# Designing a minibinder for a DUF1822 family protein from Cyanophyceae

Target sequence: MKLIFSVRTDPQPSEPTVKRAKLFDVEFQLGRQPAVLLMAITPETEQKVGVLVQLHPANGETYLPTNFQLSLLTETGEILQTVQSRSQDNYIQLKRFRGLVGERFNLQLRLGSTSIKESFTI

Starting binder: EIFYDGERIRLADIRRAFRAPGFSTFIFLITDDGVYEFDIEDPADREEFLRFLRENVPGKRFVYDIQ

Backbone model:
């Protein structure tokens, strides 16, 4: 017997200051170490949003590889934040930051000598 | 199989299922075809979905509380 499970979501009134986060997820591969980037964009005002960025293992492993770096860059390449995994980190996270709707930023992933940079617009 | 937003997700294609801090209503599935996010606001429905996954996805690929 095959079971089909449907996800049920209903619109619900939320608190006046809390909105649903928009989720961006991008799978990266650096060498043989796939990872998933989770991004939540939460409205704070009509023109400003809070941004939360996390990096998770995409394979069956519990921990990220040691020294997996996640950096927030300006559009012109200036580094604003860098975080780096340790030996027993299940995930790493940028310090929550804010942006204006329509602003662009880059995220850089680095492991060893390999790096990937991706551009995002809020 | 799971039906989601007009897509079919085969249970055999699921590499990992997990939850993340700060994404409390979400369950994430990493599959051979990509990453799927299920935003399930009702906690009982979320637990029912997790139970379904545990029962139907090979155990070594299912991780539901990794953070």
């Amino acid at each position: 017997m095959k079971l089909i499970f449907s996800v049920r979501t209903d619109p619900q009134p939320s608190e006046p200051t809390v909105k649903r986060a928009k989720l961006f997820d991008v799978e990266f591969q650096l060498g043989r170490q796939p990872a998933v980037l989770l991004m939540a964009i939460t409205p704070e005002t009509e023109q400003k949003v809070g941004v939360l960025v996390q990096l998770h293992p995409a394979n069956g492993e519990t921990y990220l590889p040691t020294n997996f770096q996640l950096s927030l860059l300006t559009e012109t390449g200036e580094i604003l934040q860098t975080v780096q995994s340790r030996s027993q980190d299940n995930y790493i996270q940028l310090k929550r930051f804010r942006g204006l709707v329509g602003e662009r930023f880059n995220l850089q992933l680095r492991l060893g000598s390999t790096s990937i940079k991706e551009s995002f617009t809020i | 199989e799971i039906f989601y937003d007009g897509e079919r997700i085969r249970l055999a294609d699921i590499r990992r299922a997990f939850r993340a801090p700060g994404f409390s209503t979400f369950i994430f599935l990493i599959t051979d075809d990509g990453v799927y996010e299920f935003d399930i606001e009702d906690p009982a429905d979320r637990e029912e979905f997790l139970r379904f996954l545990r029962e139907n996805v090979p155990g070594k690929r299912f991780v539901y509380d990794i953070q």

All structures and outcomes here are computed rather than measured, so real binding may differ.

## F18L/F23T/F49V

Is shrinking three binder phenylalanines, in a strand, a loop and the helix, bad news? Their contacts are unknown, since the starting binder, our first reference, cannot be placed reliably.

Yes, predicted binding suffers. This design also lacks a dependable pose, leaving the cause unclear.

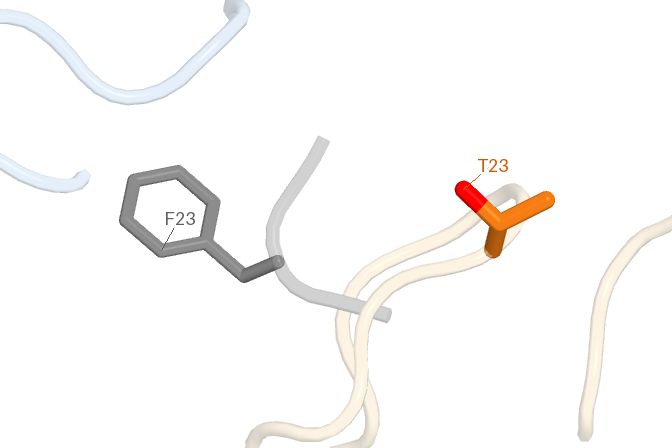
F23T, with the old binder overlaid on the new pose, shows the old side chain in gray and the new in orange; target residues, blue elsewhere, are too distant to draw. Only one of the repeated predictions is pictured each time, with dashes for its possible hydrogen bonds; the text goes by what most predictions agree on, which may be fewer bonds.

## E41R/R61Y

Would you expect these two loop substitutions in the still unplaced binder to improve, impair or maintain binding?

Predicted binding improves greatly, making this the reference. A clear pose emerges, with Arg41 forming a salt bridge to target Asp10 and Tyr61 making no consistent contact. Charge matching may help, but neither substitution is tested alone.

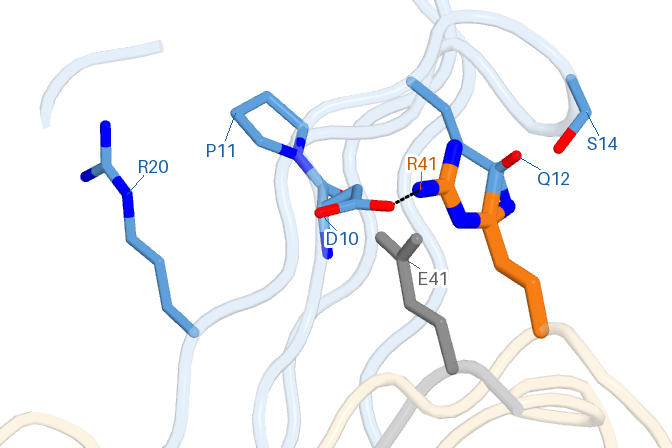
E41R beside target Asp10 and Gln12.

## D5N/A20P/E37D/G59E

Does this set give better affinity than the reference? Strand residue Glu37 hydrogen-bonds to the backbone of target Ala21. In the binder's loops, Asp5 is free, Ala20 grazes target Leu38, Gln54 and His56, and Gly59 grazes target Gly60.

No, predicted affinity is much poorer. Pro20 rests against target Leu38, but Asp37 loses contact, perhaps because it is too short.

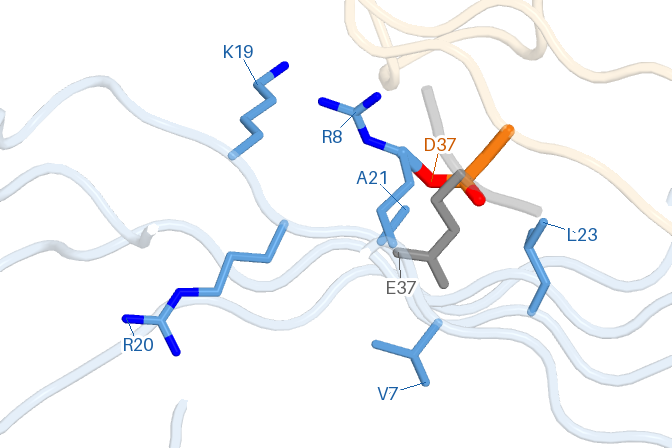
E37D near target Lys19 and Ala21.

## I2V/F3M/F52L

Do these hydrophobic swaps spell trouble? In the binder's first strand, Ile2 brushes target Phe5 and Val7, and Phe3 pairs with their backbones. Helix residue Phe52 leans on target Phe5.

Yes, modelled binding weakens. Leu52 keeps its partner, while Met3 meets target Ile4 without the backbone bonds, suggesting looser strand pairing.

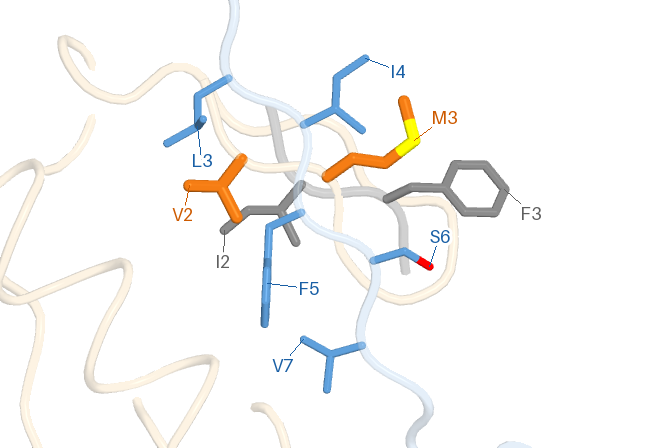
F3M and I2V along target Leu3 to Val7.

## T25I/F28I/R41Y

Will binding rise, fall or hold? Binder loop residue Thr25 has no regular partner, strand residue Phe28 touches target Ala21 and Leu38, and Arg41 pairs with target Asp10.

It is predicted to fall sharply. Tyr41 still touches target Asp10 but cannot form a salt bridge, and the smaller Ile28 reaches only target Leu38. Either loss could matter.

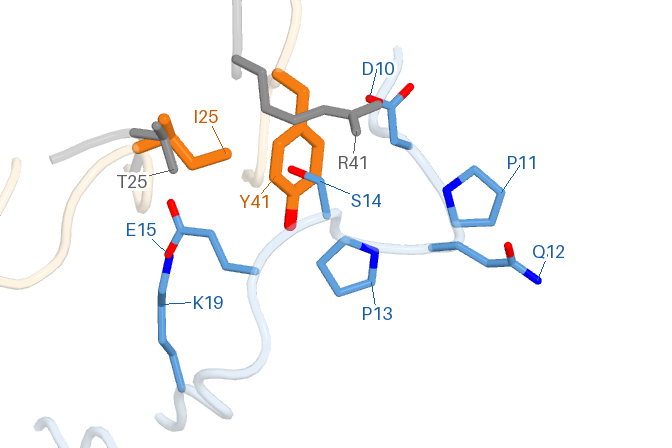
R41Y and T25I with target Asp10, Pro13 and Lys19.

## G22Q/I30F/E37V

Can these substitutions beat the reference's affinity? Binder loop residue Gly22 skims target Lys19 and Leu52, strand residue Ile30 sits against target Val36 and Ala58, and Glu37 bonds to target Ala21.

No, computed affinity is far poorer, and the pose becomes uncertain. Added bulk at position 22 or 30 may crowd the interface.

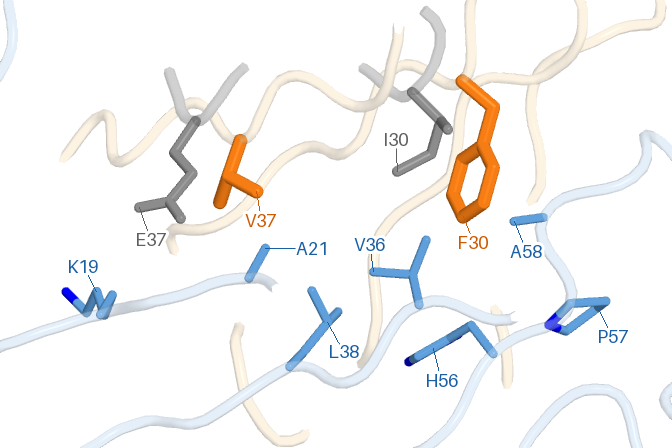
I30F and E37V with target Ala21, Val36 and Ala58.

## R16L/S24W

Is this pair bad news? Binder strand residue Arg16 hydrogen-bonds to the target backbone at Pro57, Asn59 and Glu61, while binder loop residue Ser24 is unengaged.

Yes, predicted binding suffers badly, and no reliable pose remains. Leucine's side chain cannot donate hydrogen bonds, a plausible cause, though the bulky tryptophan may contribute.

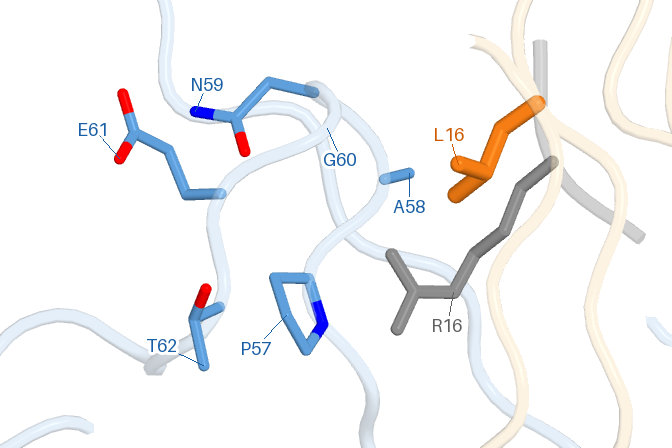
R16L beside target Pro57 to Thr62.

## E1T/I2L/Y4W

Does reworking the binder's first strand improve, impair or maintain binding? Glu1 pairs with the backbone of target Leu3 and Phe5, Ile2 makes only glancing contacts, and Tyr4 rests on target Val7.

Predicted binding is roughly maintained. All three positions disengage, but binder Val35 and Glu37 pick up target Ile4 and Ser6, possibly compensating.

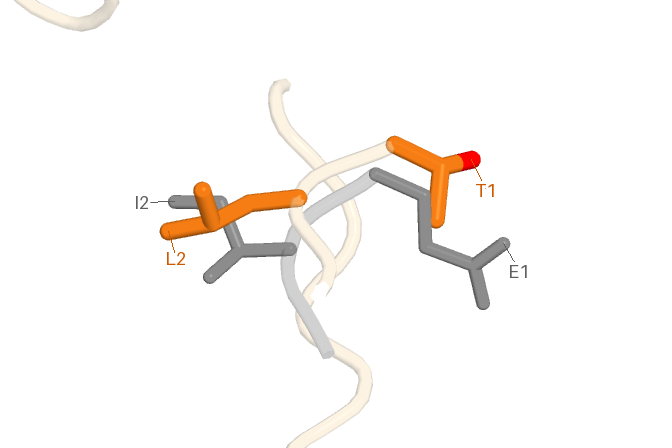
E1T and I2L, with the old binder overlaid on the new pose and no target residue near enough to draw.

## G22A/D39Q/F62Q

Does this design have better affinity than the reference? Binder Gly22 lies near target Lys19, strand residue Asp39 grazes target Thr9, and loop residue Phe62 covers target Gly60, Glu61 and Thr62.

No, expected affinity is much poorer, and the binder's placement is uncertain. Losing the aromatic ring may remove important packing, although that change is not isolated.

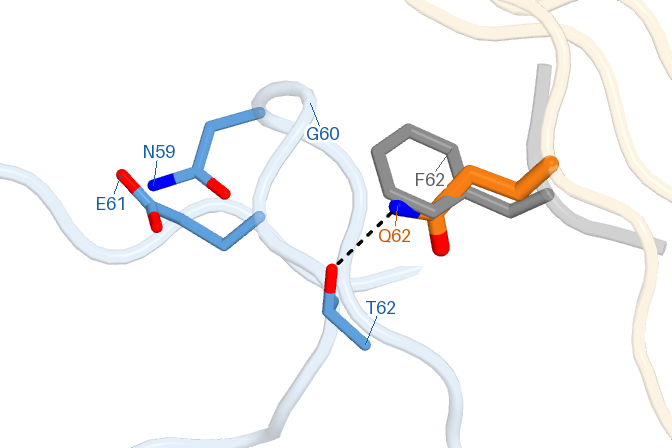
F62Q beside target Gly60, Glu61 and Thr62.

## E1M/F26D/T31V/F49L

Will these substitutions hurt? In the binder's strands, Glu1 pairs with the target backbone, Phe26 touches target Lys19, and Thr31 is free. Helix residue Phe49 contacts target Phe5 and Val7.

No, good news: predicted binding rises, and this becomes the reference. Asp26 forms a salt bridge with target Lys19, which also engages binder Thr25 and Asp39. Met1 keeps the backbone pairing and adds packing against target Ile4. Surrounding the positive lysine with polar and acidic partners plausibly helps, though the credit cannot be divided.

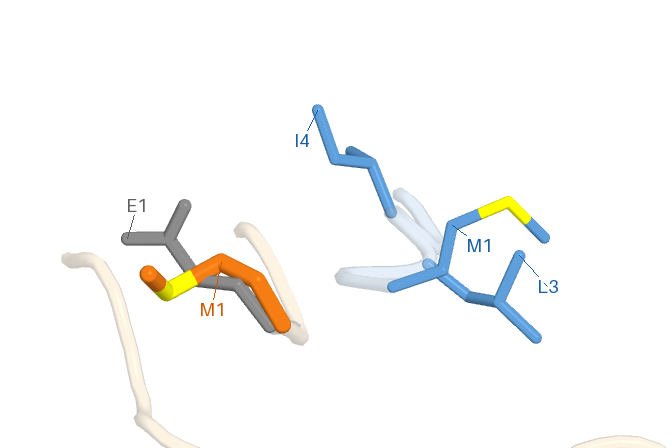
E1M with target Leu3 and Ile4.

## I30V/D32Y/E37I

What is your estimate: stronger, weaker or unchanged? Binder Ile30 contacts target Val36 and Ala58, loop residue Asp32 has no partner, and Glu37 now lies against target Lys19.

Binding is predicted to be stronger, and this design becomes the reference. Val30 keeps both partners, Tyr32 brushes target Leu23 and Asp25, and Ile37 spans target Lys19, Arg20 and Ala21. Branched, nonpolar isoleucine suits strands and may fit this surface better.

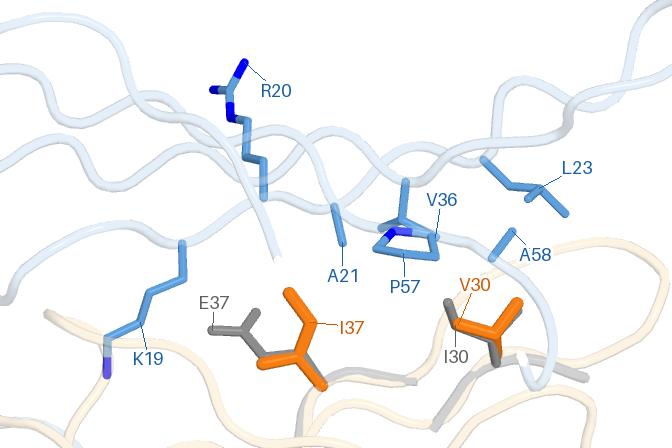
I30V and E37I with target Lys19, Ala21, Val36 and Ala58.

## A20N/P21T/V35M/R41Y

Do these changes raise affinity over the reference? Binder Ala20 and Arg41 now make only light contacts. Loop residue Pro21 engages target Gln54 and Tyr91, and strand residue Val35 nestles among target Ala21, Leu23 and Val36.

No, modelled affinity drops steeply. The binder shifts: Thr21 disengages, Met35 pairs with the backbone of target Ala21, and binder Arg15 and Arg16 lose polar contacts. Rigid proline and compact valine may help hold the original alignment.

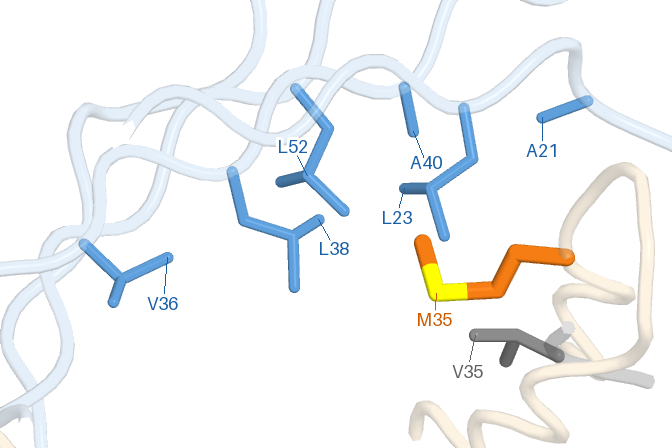
V35M among target Ala21, Leu23 and Val36.

## F3Y/F52Y

Are two extra hydroxyl groups bad news? Binder Phe3 touches target Ile4 and pairs with that strand, while binder Phe52 contacts target Lys2 and Phe5.

No, the prediction is neutral. Neither tyrosine holds a lasting contact, so the contacts do not explain this tolerance.

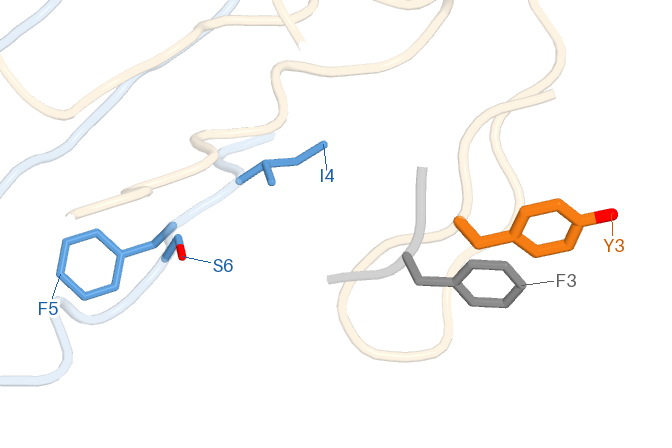
F3Y near target Ile4, Phe5 and Ser6.

## Y32A/K60H/Y64D

Should these binder loop substitutions help, harm or change little? Tyr32 skims target Leu23 and Asp25, Lys60 skims target Gly60, and Tyr64 lies against target Asn90.

They harm predicted binding. His60 and Asp64 find no partners, and binder Arg15 and Arg16 lose hydrogen bonds. The tyrosines may help steady the interface's edges.

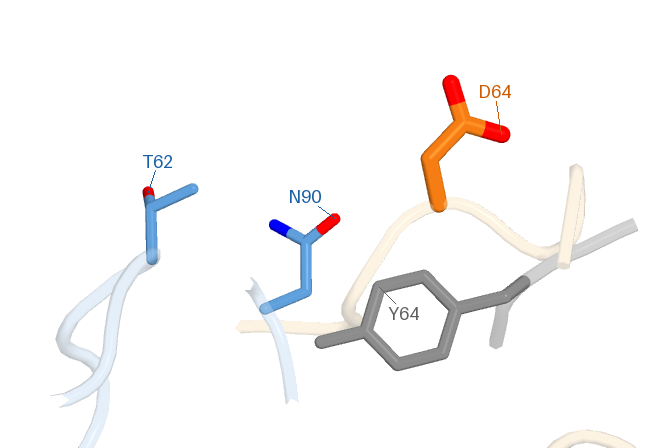
Y64D near target Thr62 and Asn90.

## R15Y/V35Y/I37G

Can these strand substitutions better the reference's affinity? Binder Arg15 forms a salt bridge with target Asp25 and a hydrogen bond with target Asn59. Binder Val35 and Ile37 flank target Ala21.

No, predicted affinity is far poorer, with no trustworthy pose. Lost charge, crowding by Tyr35 and a gap at Gly37 are all possible causes.

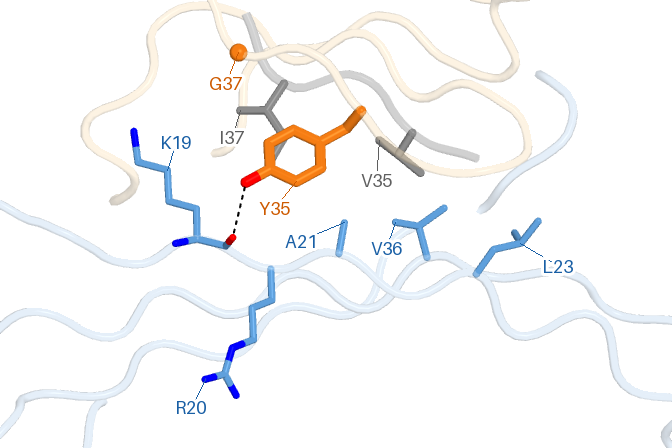
V35Y and I37G with target Lys19, Ala21 and Leu23.

## R15Q/A20N/F28M

Does binding suffer here? Binder Arg15 holds target Asp25 and Asn59, Ala20 makes light contact around target Gln54, and Phe28 presses on target Leu38.

Yes, computed binding suffers greatly. Neutral Gln15 loses the salt bridge, Met28 only grazes target Leu38, and Asn20 keeps similar light contacts. The missing charge and ring are the likeliest causes.

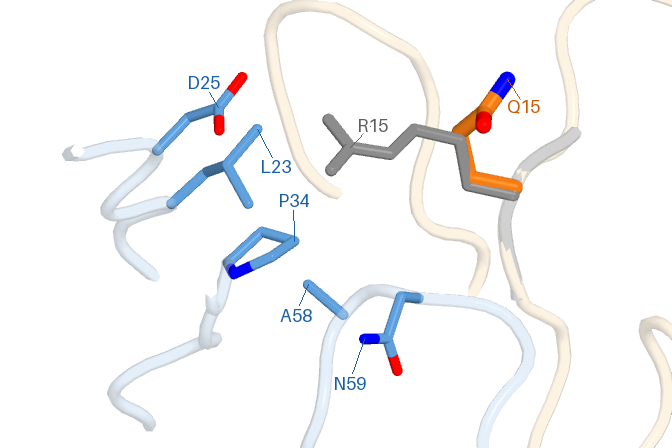
R15Q near target Asp25 and Asn59.

## M1Q/P21K/F62L

Would you estimate better, worse or similar binding? Binder Met1 pairs with target Leu3 and Phe5, Pro21 meets target Gln54 and Tyr91, and Phe62 covers target Gly60 to Thr62.

Predicted binding is worse. Gln1 loses its pairing, Leu62 disengages, and Lys21 keeps the backbone bond to target Gln54 but leaves target Tyr91. The two rings may offer shapes their replacements cannot match.

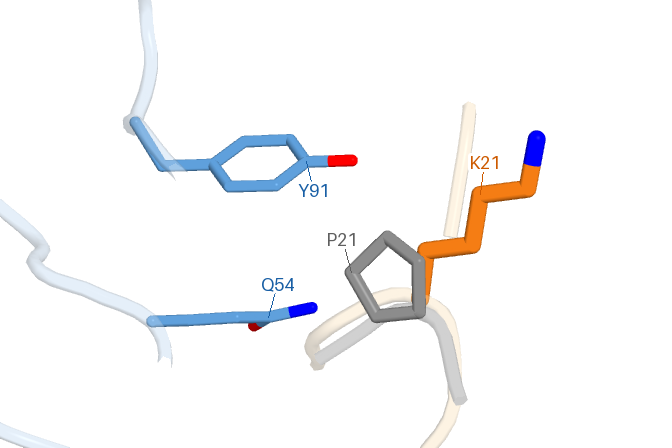
P21K with target Gln54 and Tyr91.

## What this target wants from a binder

The best design carries E1M/F26D/I30V/T31V/D32Y/E37I/E41R/F49L/R61Y. It has a confidently modelled interface and far better predicted binding than the start.

Its sequence: MIFYDGERIRLADIRRAFRAPGFSTDIFLVVYDGVYIFDIRDPADREELLRFLRENVPGKYFVYDIQ

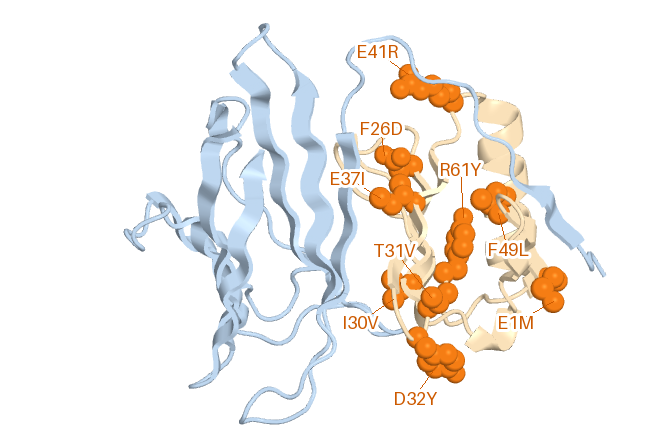
The final complex, with the target pale blue, the binder pale orange and side chains that differ from the start as orange spheres.

The predictions favor a nonpolar center. Binder Phe18, Phe23 and Phe28 gather around target Leu38, while branched Val30, Val35 and Ile37 cover the patch around target Ala21 and Val36.

Around it, they favor matched polar groups: Asp26, Asp39 and Thr25 for target Lys19, Arg15 for target Asp25, and Arg16 for the target backbone around Asn59. Binder Pro21, Phe62 and Tyr64 supply rings at the edges. Binder Arg41 arrives with the large early gain, but its salt bridge does not persist. The binder's first strand pairs with target Leu3 to Val7, yet tolerates some substitutions.

Because substitutions come in groups, individual warnings remain inferences. Still, the predictions argue against removing binder Arg15 or Arg16, enlarging positions 30 and 35, or giving up the rings at 21, 28, 62 and 64.